Side-chain swaps in a nanobody against the Neisseriaceae UPF0250 protein HMPREF0476_0986

Target, HMPREF0476_0986 (possibly one domain of it): MNPEEKQSLIEFPTNFKLKIMGAQHPDFVAEILKAIQRHAPNTTEEHVVLRPSSGGNFVGATVTVYAENQEHLDNIYRAVTSHHMVKVVF

Starting nanobody: EVQLVESGGGLVQPGRSLTLSCAASGFTILGYTMGWYRQAPGKQRELVAAIGYTGTFYADSVKGRFTISRDNAKNSIYLQMNSLRPEDTALYYCAAESLFLDNDELYWGQGTQVTVSS

Here is the predicted structure of the unmutated complex.
């Protein structure tokens, strides 16, 4: 999906759900929140919904962020994607 | 009205290929995480592959053999399944989940049967 298609779909500002899959680790939520908070400091545990993995190999987390514009959303995605506990962000 | 329609299932021999298609109507797939799930008899439904805003995911059992793709012009996703094995036999479902807050809609297709047998 090219950037122009993403921009035409999304009207900012918006609350956007990041769907994150990562390692089974007790610090997972705290670590991804720290990464998100660098760009969206109002994001807290209240915005996190954990989702079980059917195979038990991953932890799923949906984190709702308030994205002000496209660059802001992309920066949040880059921060989470680059985290060593994260396998994929949708 | 939201609809997901899968097609392309069938009976194939081990080692062969199939392409599954899922056509969406009633919404634009760009605002959704799209995925393929499968359920074999007596087993729980499992995520096979997904494609979202930036990322793709594959279950370990299908990595290197299956490829998910998206065609925005046709509002469709595909699952290319190569080197099929008997253990890939299952009912395959297309699913869509919104990426926007306050939209918890999760849509499912009816499924398409894939049977891999000699």
């Amino acid at each position: 999906m090219n950037p122009e298609e993403k921009q035409s779909l999304i009207e900012f500002p918006t609350n956007f759900k990041l769907k994150i899959m990562g390692a089974q680790h007790p610090d997972f939520v705290a670590e991804i929140l720290k990464a998100i908070q660098r760009h969206a400091p109002n994001t807290t545990e209240e915005h996190v919904v954990l989702r079980p993995s059917s195979g038990g190999n991953f932890v799923g987390a949906t984190v709702t962020v308030y994205a002000e514009n496209q660059e802001h959303l992309d920066n949040i995605y880059r921060a989470v994607t680059s985290h060593h506990m994260v396998k994929v962000v949708f | 009205e939201v609809q997901l329609v899968e097609s392309g299932g069938g009976l194939v021999q081990p080692g062969r290929s199939l392409t599954l298609s899922c056509a969406a109507s009633g919404f634009t797939i760009l605002g959704y995480t799209m995925g393929w799930y499968r359920q074999a008899p007596g087993k729980q439904r499992e995520l096979v592959a997904a494609i979202g805003y930036t990322g793709t995911f594959y279950a370990d059992s299908v990595k290197g053999r299956f490829t998910i793709s998206r065609d925005n012009a046709k509002n469709s996703i595909y699952l290319q399944m190569n080197s099929l094995r008997p253990e890939d036999t299952a009912l395959y479902y297309c699913a869509a989940e919104s990426l926007f807050l306050d939209n918890d809609e999760l849509y499912w297709g009816q499924g398409t049967q894939v049977t891999v047998s000699s």

The site spans target helices bearing Lys6, Leu73 and Tyr77, and strands bearing Phe16, Lys17, Lys19 and Val89. The binder's CDR1 loop lies by target Met1 and Leu9, CDR2 reaches from the helices to target Phe90, and CDR3 pairs with the backbone of target Asn15 and Lys17. Residues are numbered sequentially along each chain, without an antibody scheme.

All structures and outcomes here are computed, and none comes from an experiment. Each step makes one swap in the running best, initially the starting nanobody.

1. Binder Tyr53, in CDR2, rests against target Lys6, Ile10, Phe16, Leu73 and Tyr77, and hydrogen-bonds to Gln70 and Asp74. What does Y53P do? Prediction: The swap is predicted to impair binding. No reliable pose emerges, but proline removes the aromatic ring and constrains the backbone, and either could matter.

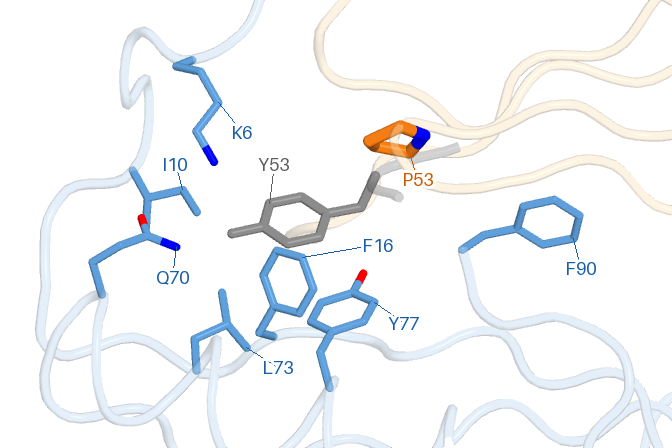
Y53P near target Ile10, Phe16 and Tyr77, with the old side chain gray, the new one orange and target residues blue. The close-ups each come from a single predicted structure, whose polar contacts are dashed; only those that persist from model to model count as bonds in the text.

2. Next door, binder Gly52 only grazes target Phe90. How does G52M fare? Prediction: The variant is a far poorer predicted binder. Its placement is uncertain; perhaps the loop has no room for a long side chain here.

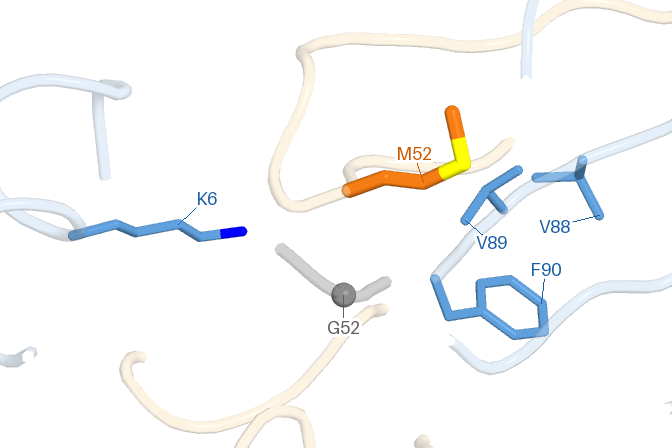
G52M with target Val88, Val89 and Phe90.

3. What if Y53G removes the binder side chain that lies against the target's helices and Phe16? Prediction: Predicted binding is reduced. There is no dependable pose to inspect, though glycine presumably leaves that surface uncovered and loosens the loop.

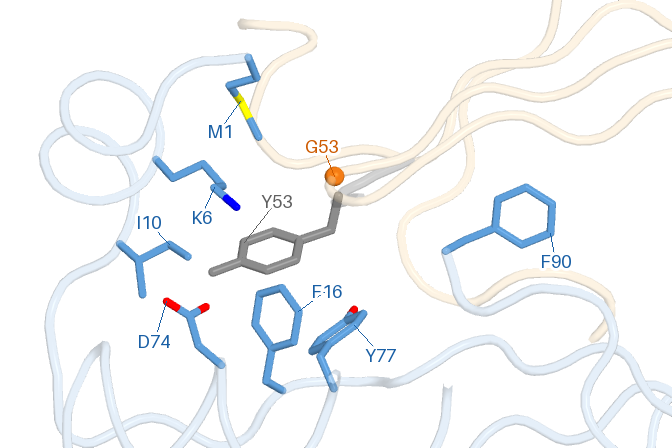
Y53G laid onto the earlier design's pose, with target Ile10, Phe16, Asp74 and Tyr77.

4. Binder Tyr53 offers both a ring for packing and hydrogen bonds to target Gln70 and Asp74. What follows from Y53W? Prediction: Predicted binding is essentially unchanged, so tyrosine stays. Tryptophan keeps the packing partners and adds target Met1, but lacks those hydrogen bonds, and binder Leu99 loses touch with target Phe16. This suggests that a large aromatic face matters more than the hydroxyl.

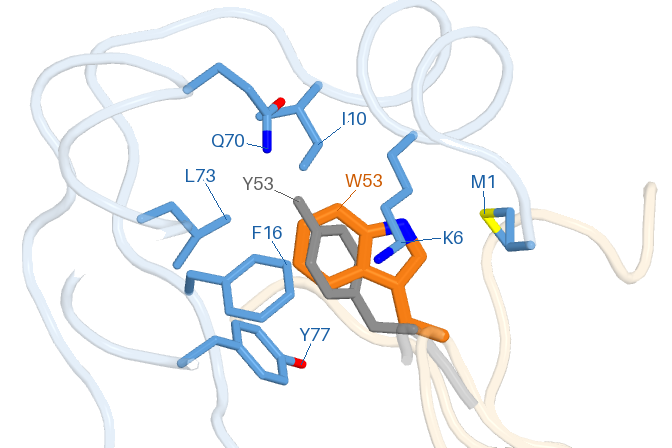
Y53W among target Met1, Ile10, Phe16 and Gln70.

5. Binder Gly55, in CDR2, shares a backbone hydrogen bond with target Val89. What is the effect of G55V? Prediction: The swap is predicted to be strongly deleterious. The complex cannot be modelled with confidence. A side chain may crowd the closely approaching backbones, or the turn may need glycine's flexibility.

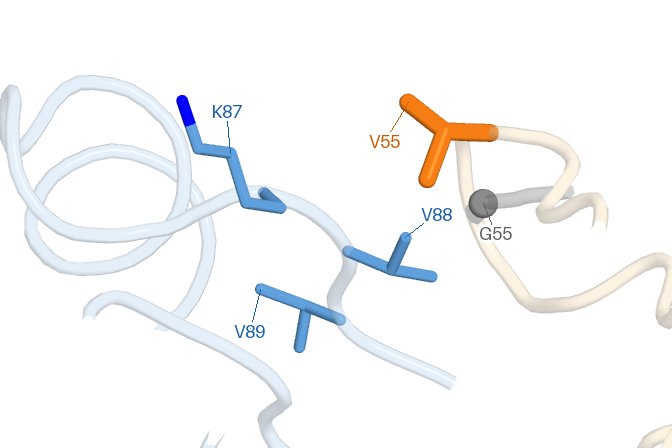
G55V beside target Lys87, Val88 and Val89.

6. Y53Q puts a flexible amide where the binder's ring meets target Ile10, Phe16 and Gln70. How does it compare? Prediction: This is a poorer predicted binder, and the starting design remains the running best. The pose is unresolved, but a polar amide probably cannot replace the ring's broad packing surface.

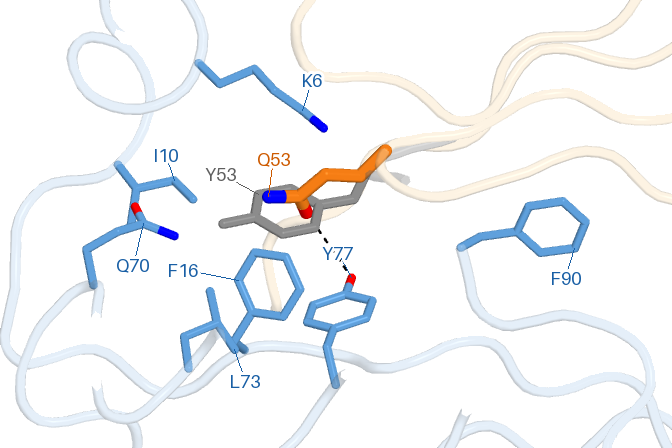
Y53Q with target Ile10, Phe16, Gln70 and Tyr77.

7. In CDR3, binder Leu101 pairs with the backbone of target Asn15 and leans on Asn15 and Thr64. What happens with L101A? Prediction: Predicted binding is greatly improved, and the variant becomes the running best. Alanine keeps the Asn15 contacts and gives up Thr64. Elsewhere, binder Glu97 gains a salt bridge to target Lys17, while binder Leu30 leaves target Leu9. The smaller side chain may let CDR3 settle better against the strand.

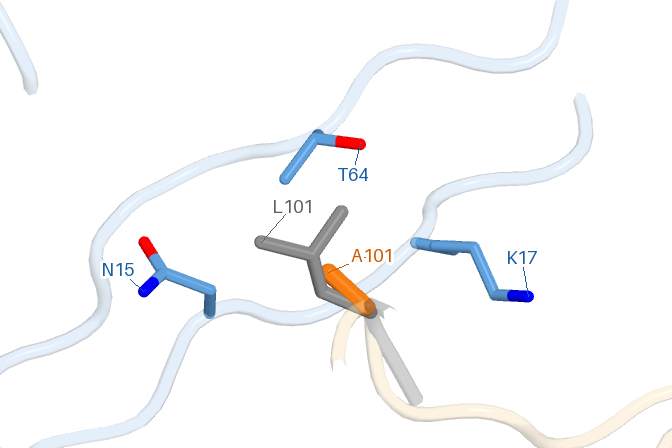
L101A beside target Asn15, Lys17 and Thr64.

8. Binder Glu97, in CDR3, now forms salt bridges with target Lys17 and Lys19. Where does E97Y lead? Prediction: It is predicted to impair binding. Tyrosine lies against both lysines and hydrogen-bonds to Lys17, and contacts shift around binder Leu30 and Tyr53. Losing the negative charge beside these lysines is a likely cost.

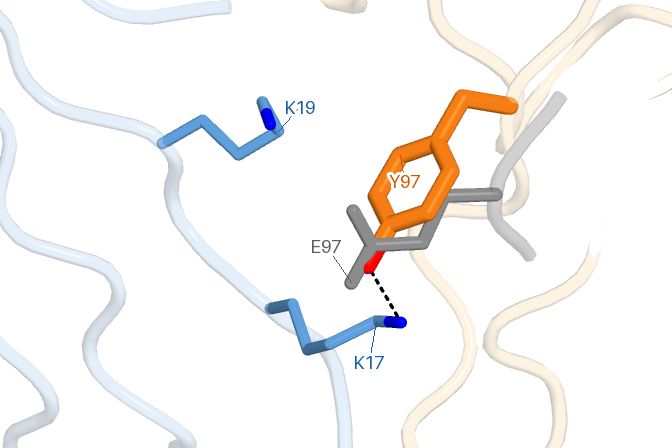
E97Y with target Lys17 and Lys19.

9. In the running best, binder Gly55 makes only glancing contact with target Val89 and Phe90. What comes of G55W? Prediction: Predicted binding is sharply reduced. As with valine, no trustworthy pose results, consistent with a position that needs glycine's size or backbone freedom.

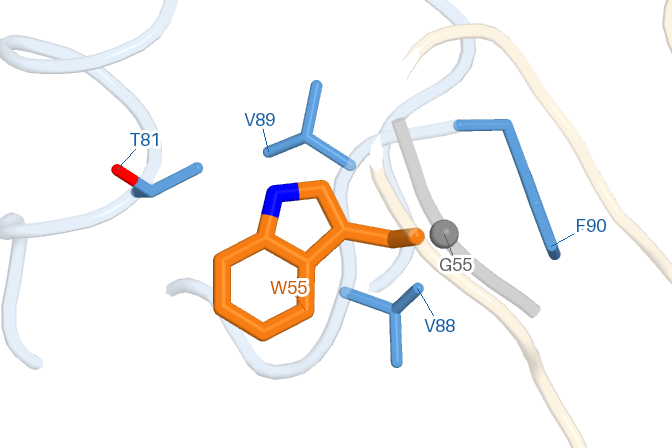
G55W near target Thr81, Val89 and Phe90.

10. Binder Gly31, in CDR1, just brushes target Leu9. What comes of G31L? Prediction: The swap is predicted to improve binding and is carried forward. The new leucine and binder Leu30 both pack against target Leu9, and binder Phe100 reaches target Thr14, although binder Thr54 loses its hydrogen bond to the target's Val89 backbone. A small hydrophobic cluster around Leu9 plausibly explains the gain.

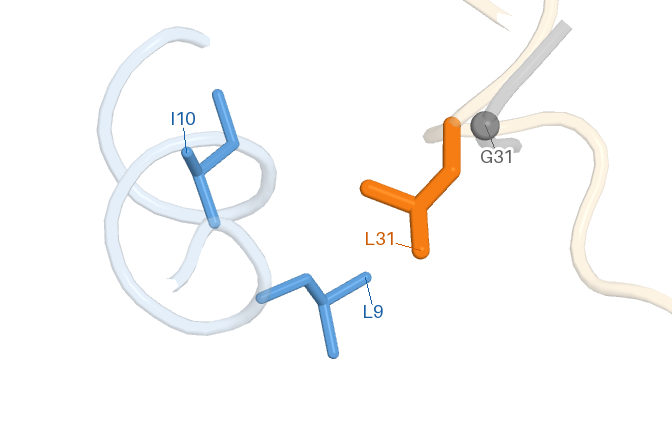
G31L beside target Leu9 and Ile10.

11. Binder Ala50, in CDR2, sets its methyl group against target Phe90. How does A50Y fare? Prediction: The variant is a poorer predicted binder. Tyrosine still touches Phe90, binder Thr54 regains its bond to target Val89, and binder Lys63 comes near the like-charged target Lys87. Extra bulk may shift the binder unfavorably, though these mixed changes leave the cause open.

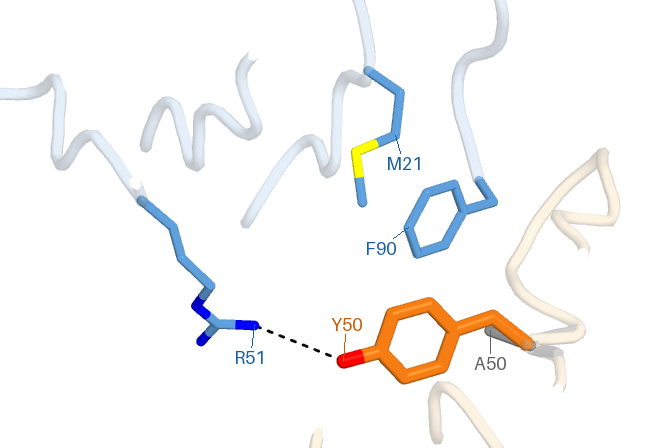
A50Y with target Met21, Arg51 and Phe90.

12. Binder Thr54, in CDR2, sits against target Tyr77. What does T54D do? Prediction: It is predicted to be neutral, and the running best keeps threonine. Aspartate also touches Tyr77, and its charge appears to add nothing.

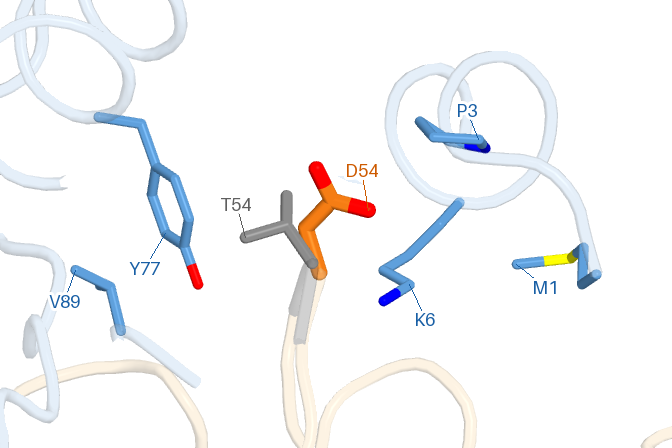
T54D near target Lys6, Tyr77 and Val89.

13. Binder Tyr53 still covers target Lys6, Ile10, Phe16, Leu73 and Tyr77, with hydrogen bonds to Lys6 and Gln70. What about Y53L? Prediction: Predicted binding is reduced. Leucine retains only the packing against Lys6 and Phe16, and binder Lys63 approaches target Lys87. Hydrophobicity alone seems insufficient without an aromatic ring's reach.

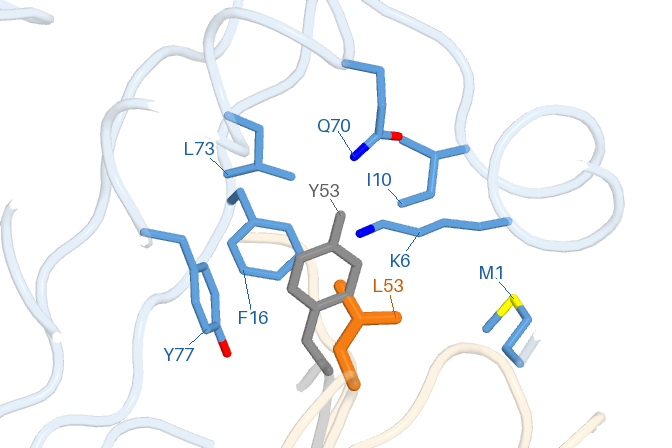
Y53L among target Lys6, Ile10, Phe16 and Leu73.

14. E97D shortens the binder side chain that bridges target Lys17 and Lys19 while preserving its charge. What is the result? Prediction: The swap is predicted to be deleterious. The salt bridges persist, but binder Asn103 loses its backbone hydrogen bond to target Lys17. Taken with E97Y, this suggests that both length and charge matter.

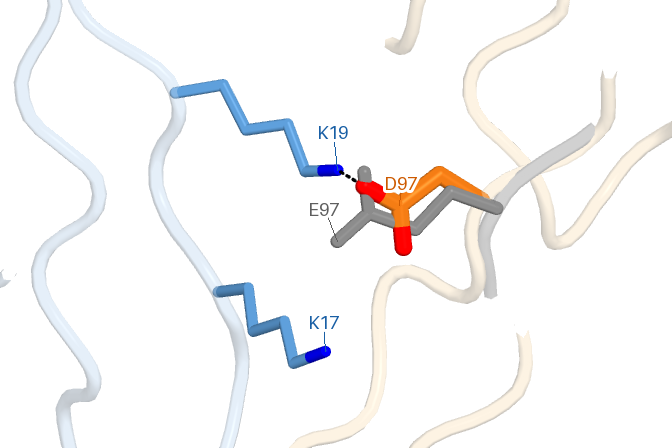
E97D with target Lys17 and Lys19.

15. Binder Phe57, in CDR2, lies against target Met21 and Phe90. How does F57W compare? Prediction: Predicted binding is about the same, so phenylalanine stays. Tryptophan holds those contacts and adds target Val88; either ring apparently covers this patch adequately.

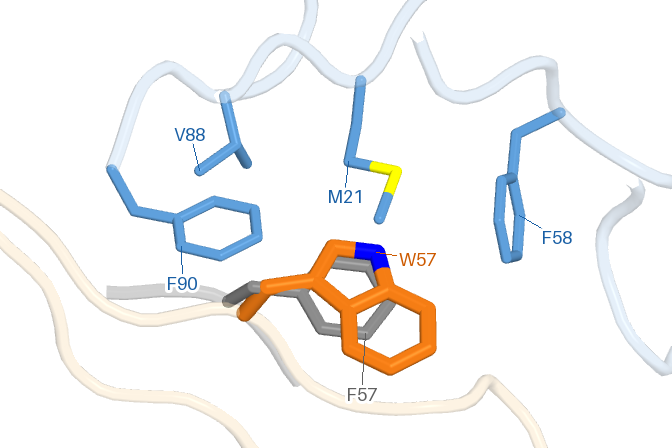
F57W near target Met21, Val88 and Phe90.

16. Binder Thr54 still has target Tyr77 as its packing partner. What happens with T54W? Prediction: The swap is predicted to be beneficial and joins the running best. Tryptophan contacts target Phe16, Leu18, Leu73, Tyr77 and Val89, taking over Leu73 and Tyr77 from binder Tyr53. Its ring probably fills a hydrophobic space between helix and strands that threonine and aspartate are too small to occupy.

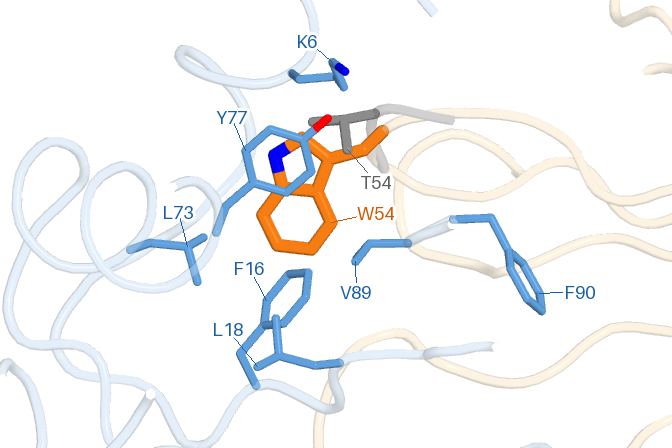
T54W among target Phe16, Leu18, Leu73, Tyr77 and Val89.

The best design of the series carries G31L, T54W and L101A. It is a far better predicted binder than the start, and its interface is modelled with confidence.

Final nanobody: EVQLVESGGGLVQPGRSLTLSCAASGFTILLYTMGWYRQAPGKQRELVAAIGYWGTFYADSVKGRFTISRDNAKNSIYLQMNSLRPEDTALYYCAAESLFADNDELYWGQGTQVTVSS

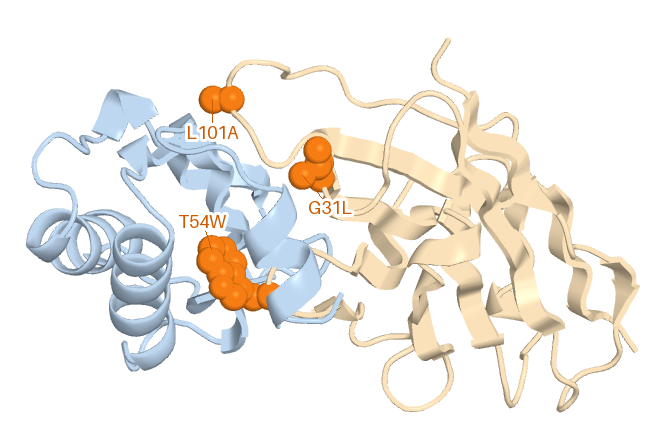
The whole final complex, with the target pale blue, the binder pale orange and the side chains that differ from the start as orange spheres.

Against this target, the predictions favor large aromatic side chains at binder positions 53 and 54, together covering the hydrophobic surface around target Ile10, Phe16, Leu73 and Tyr77. They also favor leucine at binder position 31 against target Leu9, and accept either phenylalanine or tryptophan at 57 by target Met21 and Phe90. In CDR3, they favor glutamate at 97 facing target Lys17 and Lys19, and a small alanine at 101, where the binder's backbone pairs with the target strand.

The predictions argue against replacing binder Gly52 or Gly55 with bulkier residues, putting tyrosine in place of Ala50, removing the aromatic ring at 53, or exchanging Glu97 for a shorter or uncharged side chain. Added bulk is expected to help where hydrophobic target surface lies open to it, while small residues are favored where the two backbones meet at binder positions 55 and 101.